A leucine in a loop of the bacterial small ribosomal subunit protein uS8 lay at the heart of this binding site, surrounded by side chains from all three CDRs of the starting nanobody. The structures and effects described here were all predicted by models, and none was tested by experiment.

Target sequence: MSLQDPIADMLTRIRNGGRAEMSQVMIRSSKSCQGVAEVLKDEGYIEDYDVIDDGKQGLIRIKLRYTLAGDPVITELQRVSKPGCRIYRGADELPEVLGGLGVSIISTSKGIMSDKNCRKDNVGGEVICTVS

Starting nanobody: QVQLVESGGGSVQAGGSLRLSCAASGSISSFRILAWFRQAPGKGREGVAVIYPNKKYEDAVKGRFTISQDNAKNTLYLQMNSLKPEDTAMYYCAAAKVVKGIFGGKLDDLMDYWGQGTQVTVSS

This is the structural model for those sequences.
């Protein structure tokens, strides 16, 4: 099955998995989805992820993270750049989420990075999504 | 209404350590955001360390300061090691029960509750 927006599919599966109180969700593997997963892990929004060889493209298994009260740690996931409407920002124009508590995830020439790391490295790119 | 009360401030020589405490009158585990701020003389109030969702630190204090919480004691801590004169400031604890986007987008605007502050003075 062909996905028109694999990142949007990934974000939807994470949101739905959290609402259903699942321990993990399975995402179709791609370099961009792996990059998003890595940023989510580094920023503490997911517990962990790994890549599973299914004999094809592979799968990303994301271990969802919950608060002590049982609520998903991720409060909001929003797709920003879409097929047909790409959003690019320079390093000094990157969206700041929740006064810096949240994260913008950016596709850059150096790979998929958080907005904080983008500002540190003075690189911009395509704004993939925001997380809080 | 929740009250936050800081303690543990004081004067210390450069290179020394202090541990700040912030006692909460309610359950500290009910907060989604827990943070320490500081305000140096003549400067604005700035975030120092926060728990949301992971522990995060201002670059100037990374590796020297550690934020932590003890849910059983309803207390937030800031362990400050290798103190420098630049760390001299009034230190405040702050908390929020919900995560919401609001006008302006600054970290201190997200906080619902604030302590009165405790002075830390680091002499050279």
């Amino acid at each position: 099955m062909s996905l028109q927006d694999p990142i949007a599919d990934m974000l939807t599966r994470i949101r739905n998995g959290g609402r259903a109180e699942m321990s993990q969700v399975m995402i179709r593997s791609s370099k961009s989805c792996q990059g998003v997963a890595e940023v989510l892990k580094d920023e503490g929004y997911i517990e962990d992820y790994d890549v599973i060889d299914d004999g094809k493209q592979g799968l990303i298994r994301i271990k969802l993270r919950y608060t002590l009260a049982g609520d998903p740690v991720i409060t909001e996931l929003q797709r920003v750049s879409k097929p047909g409407c790409r959003i690019y920002r320079g390093a000094d124009e990157l969206p700041e989420v929740l006064g810096g508590l949240g994260v913008s995830i950016i596709s850059t020439s150096k790979g998929i990075m958080s907005d904080k790391n983008c500002r540190k490295d003075n690189v911009g790119g395509e704004v993939i999504c925001t997380v809080s | 209404q929740v009250q936050l009360v800081e303690s543990g401030g004081g004067s210390v020589q450069a290179g020394g350590s202090l541990r700040l405490s912030c006692a909460a009158s309610g359950s500290i585990s009910s907060f989604r955001i827990l943070a320490w701020f500081r305000q140096a003389p003549g400067k604005g109030r700035e975030g120092v360390a926060v728990i949301y969702p992971n522990k995060k630190y201002e670059d100037a204090v990374k590796g020297r300061f550690t934020i932590s919480q003890d849910n059983a004691k309803n207390t937030l801590y800031l362990q400050m090691n290798s103190l420098k004169p630049e760390d001299t400031a009034m230190y405040y604890c702050a908390a929020a029960k919900v995560v919401k986007g609001i006008f302006g987008g600054k970290l201190d605007d997200l906080m619902d509750y604030w302590g009165q502050g405790t002075q830390v003075t680091v002499s050279s």

Numbering runs sequentially along each chain and follows no antibody scheme. The leucine was target L101, contacted by binder I33 in CDR1, V50 and Y52 in CDR2, and L107 and L110 in CDR3. Binder V99 and L110 met target L98 in the same loop. Elsewhere, binder R32, P53 and N54 faced a more polar patch that included target E43, R65 and T67. Every mutation below was made in the binder, on the running best of the time.

The first design combined N54D and L107M. In CDR2, N54 had rested against target E43 and hydrogen-bonded to target R65, while L107 had contacted target L101. Predicted affinity was lower, and the starting nanobody remained the running best. D54 formed a salt bridge with R65, and M107 still reached L101. The new negative charge may have been unwelcome near E43, although methionine could also have fitted less well.

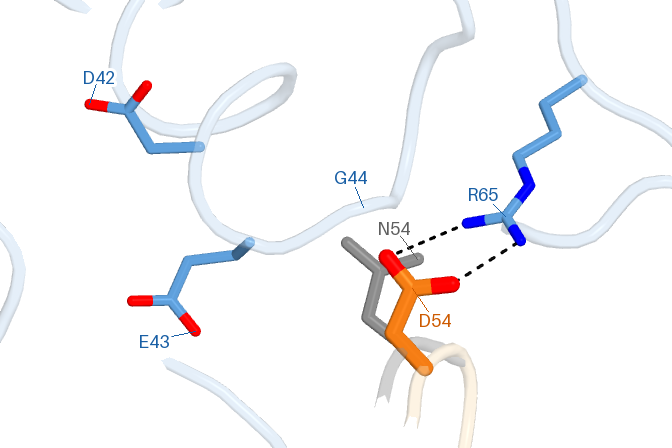
N54D beside target E43, G44 and R65, with the old side chain in gray, the new one in orange and target residues in blue. The close-ups each come from a single predicted structure, whose polar contacts are dashed; the text goes by what most predictions agree on, which may be fewer bonds.

Next came P53V and I102G. P53 had lain against target G44, Y45 and V73, whereas I102 in CDR3 had no consistent partner. The pair was predicted to strengthen binding and became the running best. V53 kept the proline's neighbors and added a backbone hydrogen bond to target R65, while G102 grazed target E76 and L98. Binder Y52 gained contact with L98, and binder N54 and G104 bonded to the backbones of target E43 and E96, respectively, though binder L110 left L101. Both mutations loosened the backbone, which perhaps let the loops settle onto the target.

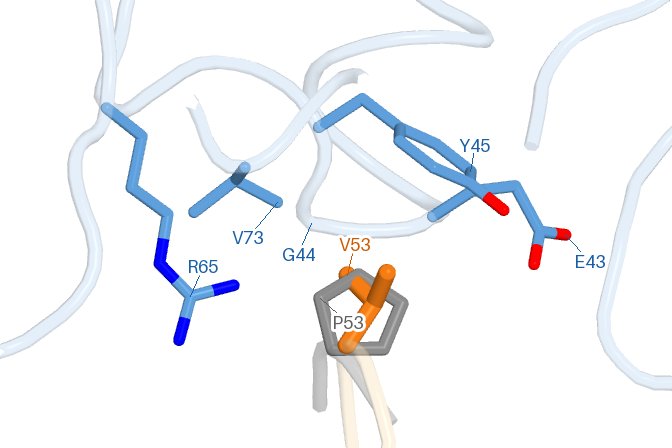
P53V among target G44, Y45, R65 and V73.

K56M and F103Y were then tried together. K56 in CDR2 had hydrogen-bonded to the backbone of target G100 and L101, close to the like charge of target K116. F103 in CDR3 had touched target V97 and T130. Predicted affinity was essentially unchanged, so neither mutation was kept. M56 lay against L101, Y103 shifted to target P95, and binder V53 lost its bond to R65. Relief from charge repulsion may have offset the lost hydrogen bonds.

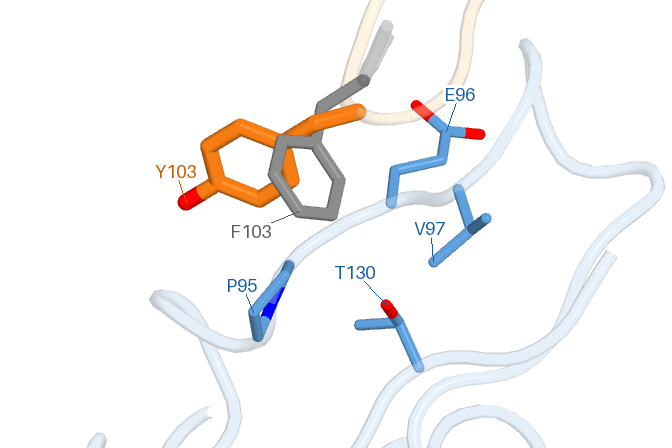
F103Y near target P95, V97 and T130.

Another design paired R32Y with V53I. R32 in CDR1 had hydrogen-bonded to target T75 and the backbone of target V73, and V53 had occupied the patch at target G44, Y45 and V73. Predicted affinity was much lower, and the design was dropped. Y32 touched T75 and bonded to the backbone of target P72 instead. I53 kept its neighbors but lost the R65 bond, while binder G102 gained a backbone bond to target L98. Tyrosine probably substituted poorly for arginine's long reach and multiple hydrogen-bond donors, though the larger residue at 53 may also have contributed.

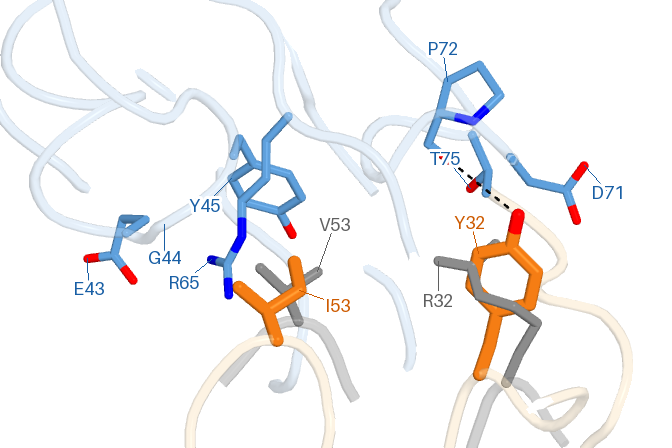
V53I and R32Y with target G44, Y45, R65, P72 and T75.

R32L and G102Q replaced the same arginine and the glycine that skimmed target E76 and L98. This combination was predicted to weaken binding sharply and was not carried forward. L32 found no lasting contact, and Q102 only brushed L98. A leucine side chain cannot donate hydrogen bonds, so losing those to V73 and T75 was a likely cause.

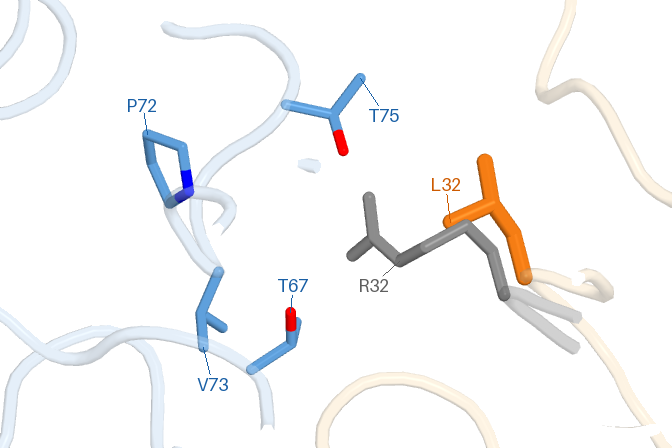
R32L opposite target T67, P72, V73 and T75.

N54I and K56F altered two polar residues of CDR2. N54 had bonded to the backbone of target E43, and K56 to that of target G100 and L101. Predicted affinity was higher, making this the running best. I54 made only glancing contact with target E43 and G44, while F56 settled against L101. Covering that leucine with a ring and removing a positive charge near target K116 offered a plausible explanation, but the two mutations were not separated.

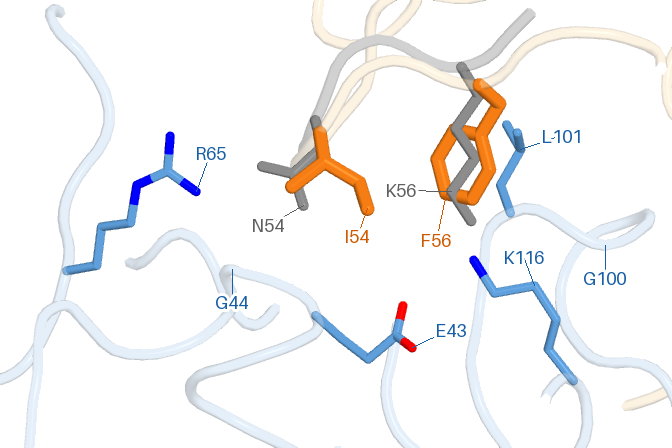
K56F and N54I with target E43, G44, L101 and K116.

The following design carried R32S and L110V. R32 had rested on target T67 as well as bonding to V73 and T75, and L110 had touched target L98. The mutations were predicted to weaken binding and were discarded. V110 still met L98, but S32 had no regular partner. Serine, although polar, was probably too short to span the gap.

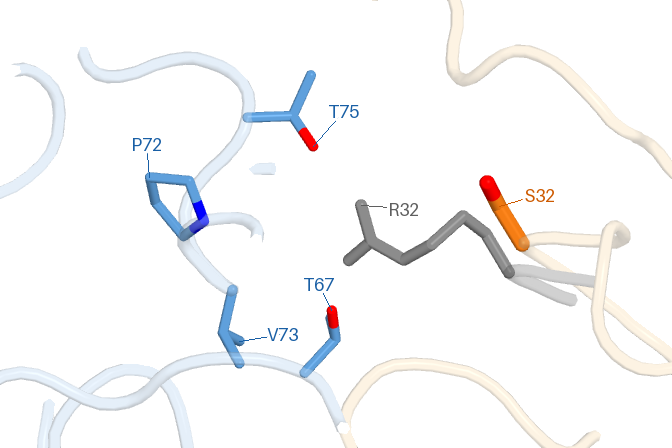
R32S facing target T67, V73 and T75.

Within CDR3, G102N was combined with L110F. G102 had lightly touched target E76, V97 and L98, and L110 had leaned on L98. Predicted binding stayed about the same, as did the running best. N102 made a backbone-to-backbone hydrogen bond with L98, and F110 preserved the leucine's contact. Both positions apparently could accept a larger side chain, unless opposing effects canceled.

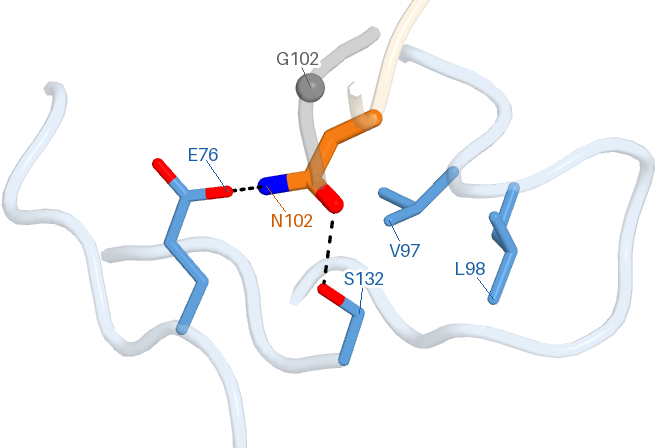
G102N near target E76, V97 and L98.

V53I returned alongside F56M. V53 had contacted target G44, Y45 and V73 and bonded to R65, and F56 had covered target L101. The design had lower predicted affinity and was set aside. I53 and M56 retained all those partners, although binder V99 lost a contact with target T75. The contacts explained little here, and a subtler loss of fit was possible.

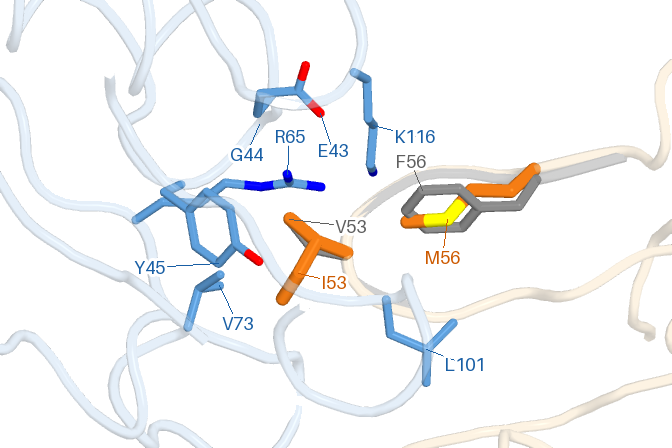
V53I and F56M with target G44, Y45, R65, V73 and L101.

V53I was also tested with G102F, changing that valine and the glycine beside target E76, V97 and L98. Together they were predicted to weaken binding, leaving the running best in place. I53 kept its neighbors without the R65 bond, and F102 engaged nothing consistently. Binder V99 lost target T75, and binder F103 lost target T130. The extra bulk may have displaced CDR3 while adding no useful contact.

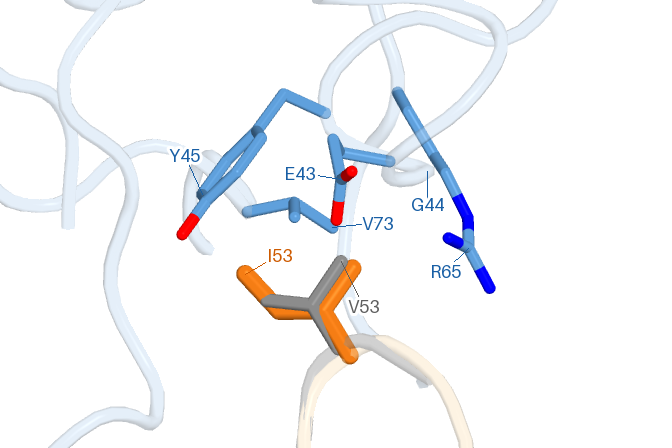
V53I against target G44, Y45, R65 and V73.

Y52H and G105Q followed. Y52 had bridged target L98 and L101, while G105 in CDR3 had just reached target G99. Predicted affinity was lower, so both were rejected. H52 touched only L101, and Q105 remained marginal. Binder R32 also exchanged its T67 contact for a bond to the backbone of target P72. The smaller, more polar histidine probably covered the leucines less effectively.

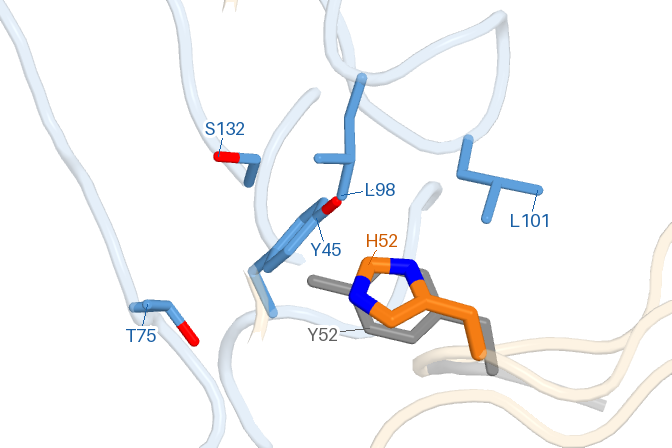
Y52H beside target L98 and L101.

R32Y with Y52N changed both the arginine at target T67, V73 and T75 and the tyrosine across target L98 and L101. The design was predicted to weaken binding severely and went no further. No reliable bound arrangement emerged, so its contacts could not be read. Disturbing a polar anchor and a hydrophobic one at once may have left too little to orient the nanobody.

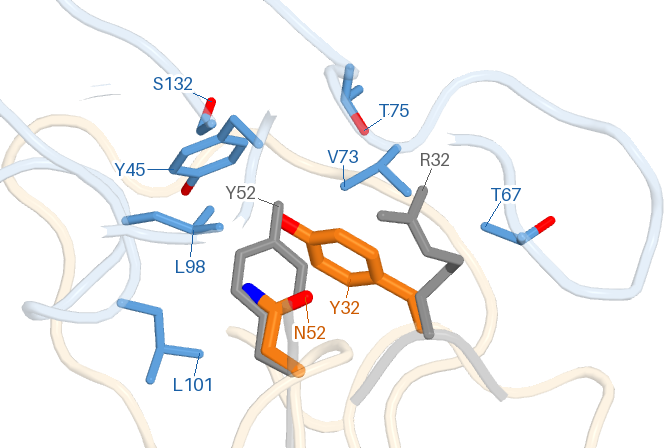
R32Y and Y52N, overlaid on the earlier design's pose, with target T67, V73, T75, L98 and L101.

I54L and G102A were modest changes to residues at the fringe, I54 by target E43 and G44, and G102 by target E76, V97 and L98. Predicted affinity was lower, and the running best stood. L54 sat more firmly against E43 and G44, while A102 grazed only L98. Closer contact therefore did not guarantee a gain, and the cause was unclear.

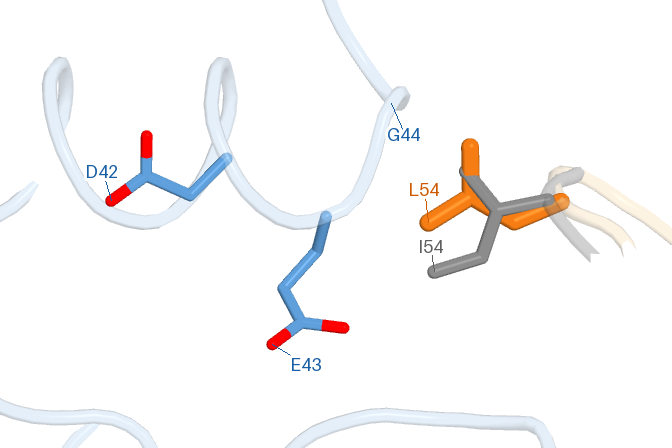
I54L next to target D42, E43 and G44.

I54E was paired with K106P. I54 had brushed target E43 and G44, and K106 in CDR3 had brushed target G99. These mutations were predicted to weaken binding and were not retained. E54 came only loosely against E43, G44 and target R65, and P106 lost touch with the target. Binder F103 moved from target T130 to L98, adding a backbone bond there. As with aspartate, an acid near E43 may have been unfavorable, though proline could also have distorted CDR3.

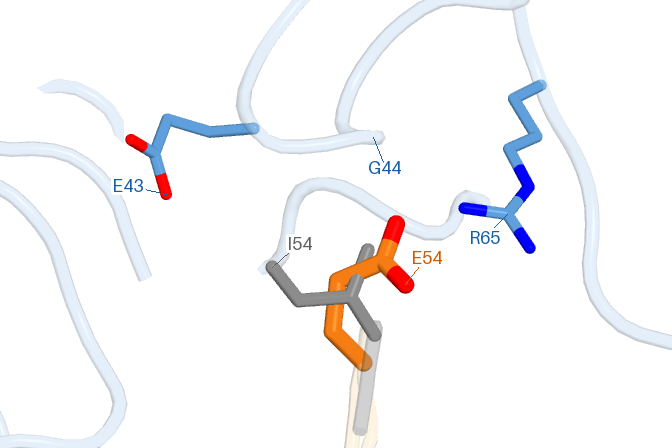
I54E near target E43, G44 and R65.

I33F and V98F introduced two aromatic rings. I33 had contacted target L101, whereas binder V98 in CDR3 had no stable partner on the target. Predicted affinity was higher, and this design took over as the running best. F33 lay against L101, F98 still made no lasting target contact, and binder F103 lost T130. The broader ring at 33 may have enclosed the leucine better, but an indirect effect of F98 on loop shape could not be excluded.

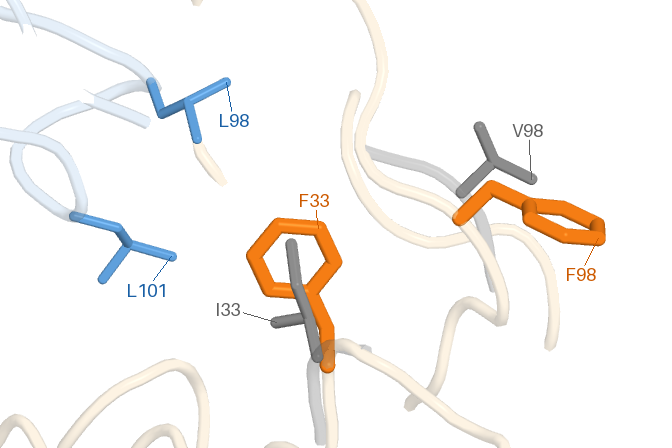
I33F and V98F with target L98 and L101.

F56G and G101A came next. F56 had covered target L101, and binder G101 in CDR3 had skimmed target E76 and L98. The pair was predicted to weaken binding and was abandoned. G56 no longer engaged the target, and A101 grazed only E76. Binder F33 and F103 gained contact with L98, and binder I54 with target E43, but these apparently failed to compensate for the missing ring.

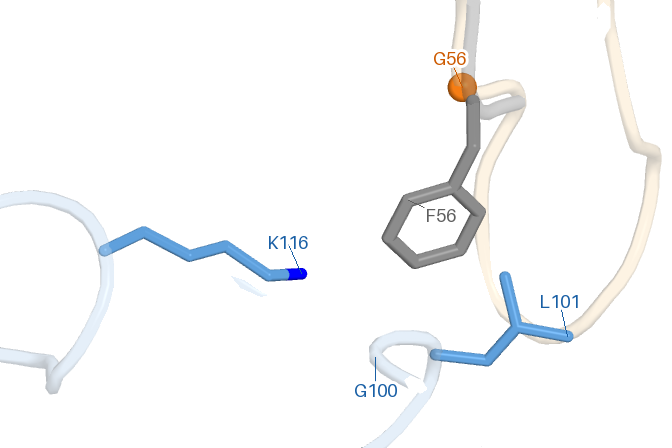
F56G beside target G100, L101 and K116.

F33L and L110P changed residues that had rested on target L101 and L98, respectively. Predicted affinity was lower, so the running best was kept. L33 scarcely reached L101, P110 made no persistent contact, and binder V99 lost target T75. Thinner coverage of both leucines was the likely cost, perhaps compounded by proline's constraint on the backbone.

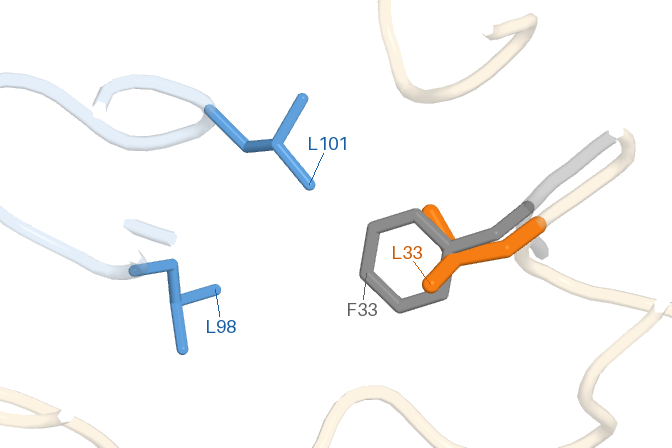
F33L near target L98 and L101.

The best design overall carried I33F, P53V, N54I, K56F, V98F and I102G. Its predicted affinity was much higher than that of the start, and its interface was modeled with confidence.

Final nanobody: QVQLVESGGGSVQAGGSLRLSCAASGSISSFRFLAWFRQAPGKGREGVAVIYVIKFYEDAVKGRFTISQDNAKNTLYLQMNSLKPEDTAMYYCAAAKFVKGGFGGKLDDLMDYWGQGTQVTVSS

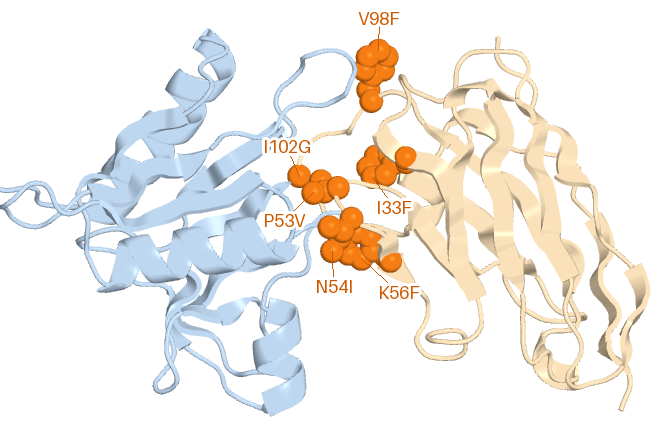
The final complex, with the target in pale blue, the binder in pale orange and side chains differing from the start as orange spheres.

The predictions favored generous hydrophobic coverage of the target's two loop leucines. Binder F33, V50, Y52, F56 and L107 surrounded L101, while binder Y52, V99 and L110 covered L98. Aromatic rings suited positions 33, 52 and 56, and designs that shrank them lost predicted affinity. On the polar side, the predictions favored arginine at binder position 32, reaching target T67, V73 and T75, and valine at 53, fitting against target G44, Y45 and V73 with a backbone bond to R65. Glycine at binder position 102 made a backbone bond to target E76 in the final model, though asparagine had seemed tolerated there. The changes to avoid were replacing R32, enlarging V53 to isoleucine, placing an acid at 54 near target E43, and putting proline at 106 or 110. Because mutations always came in pairs, these preferences remained inferences, best supported where different designs agreed.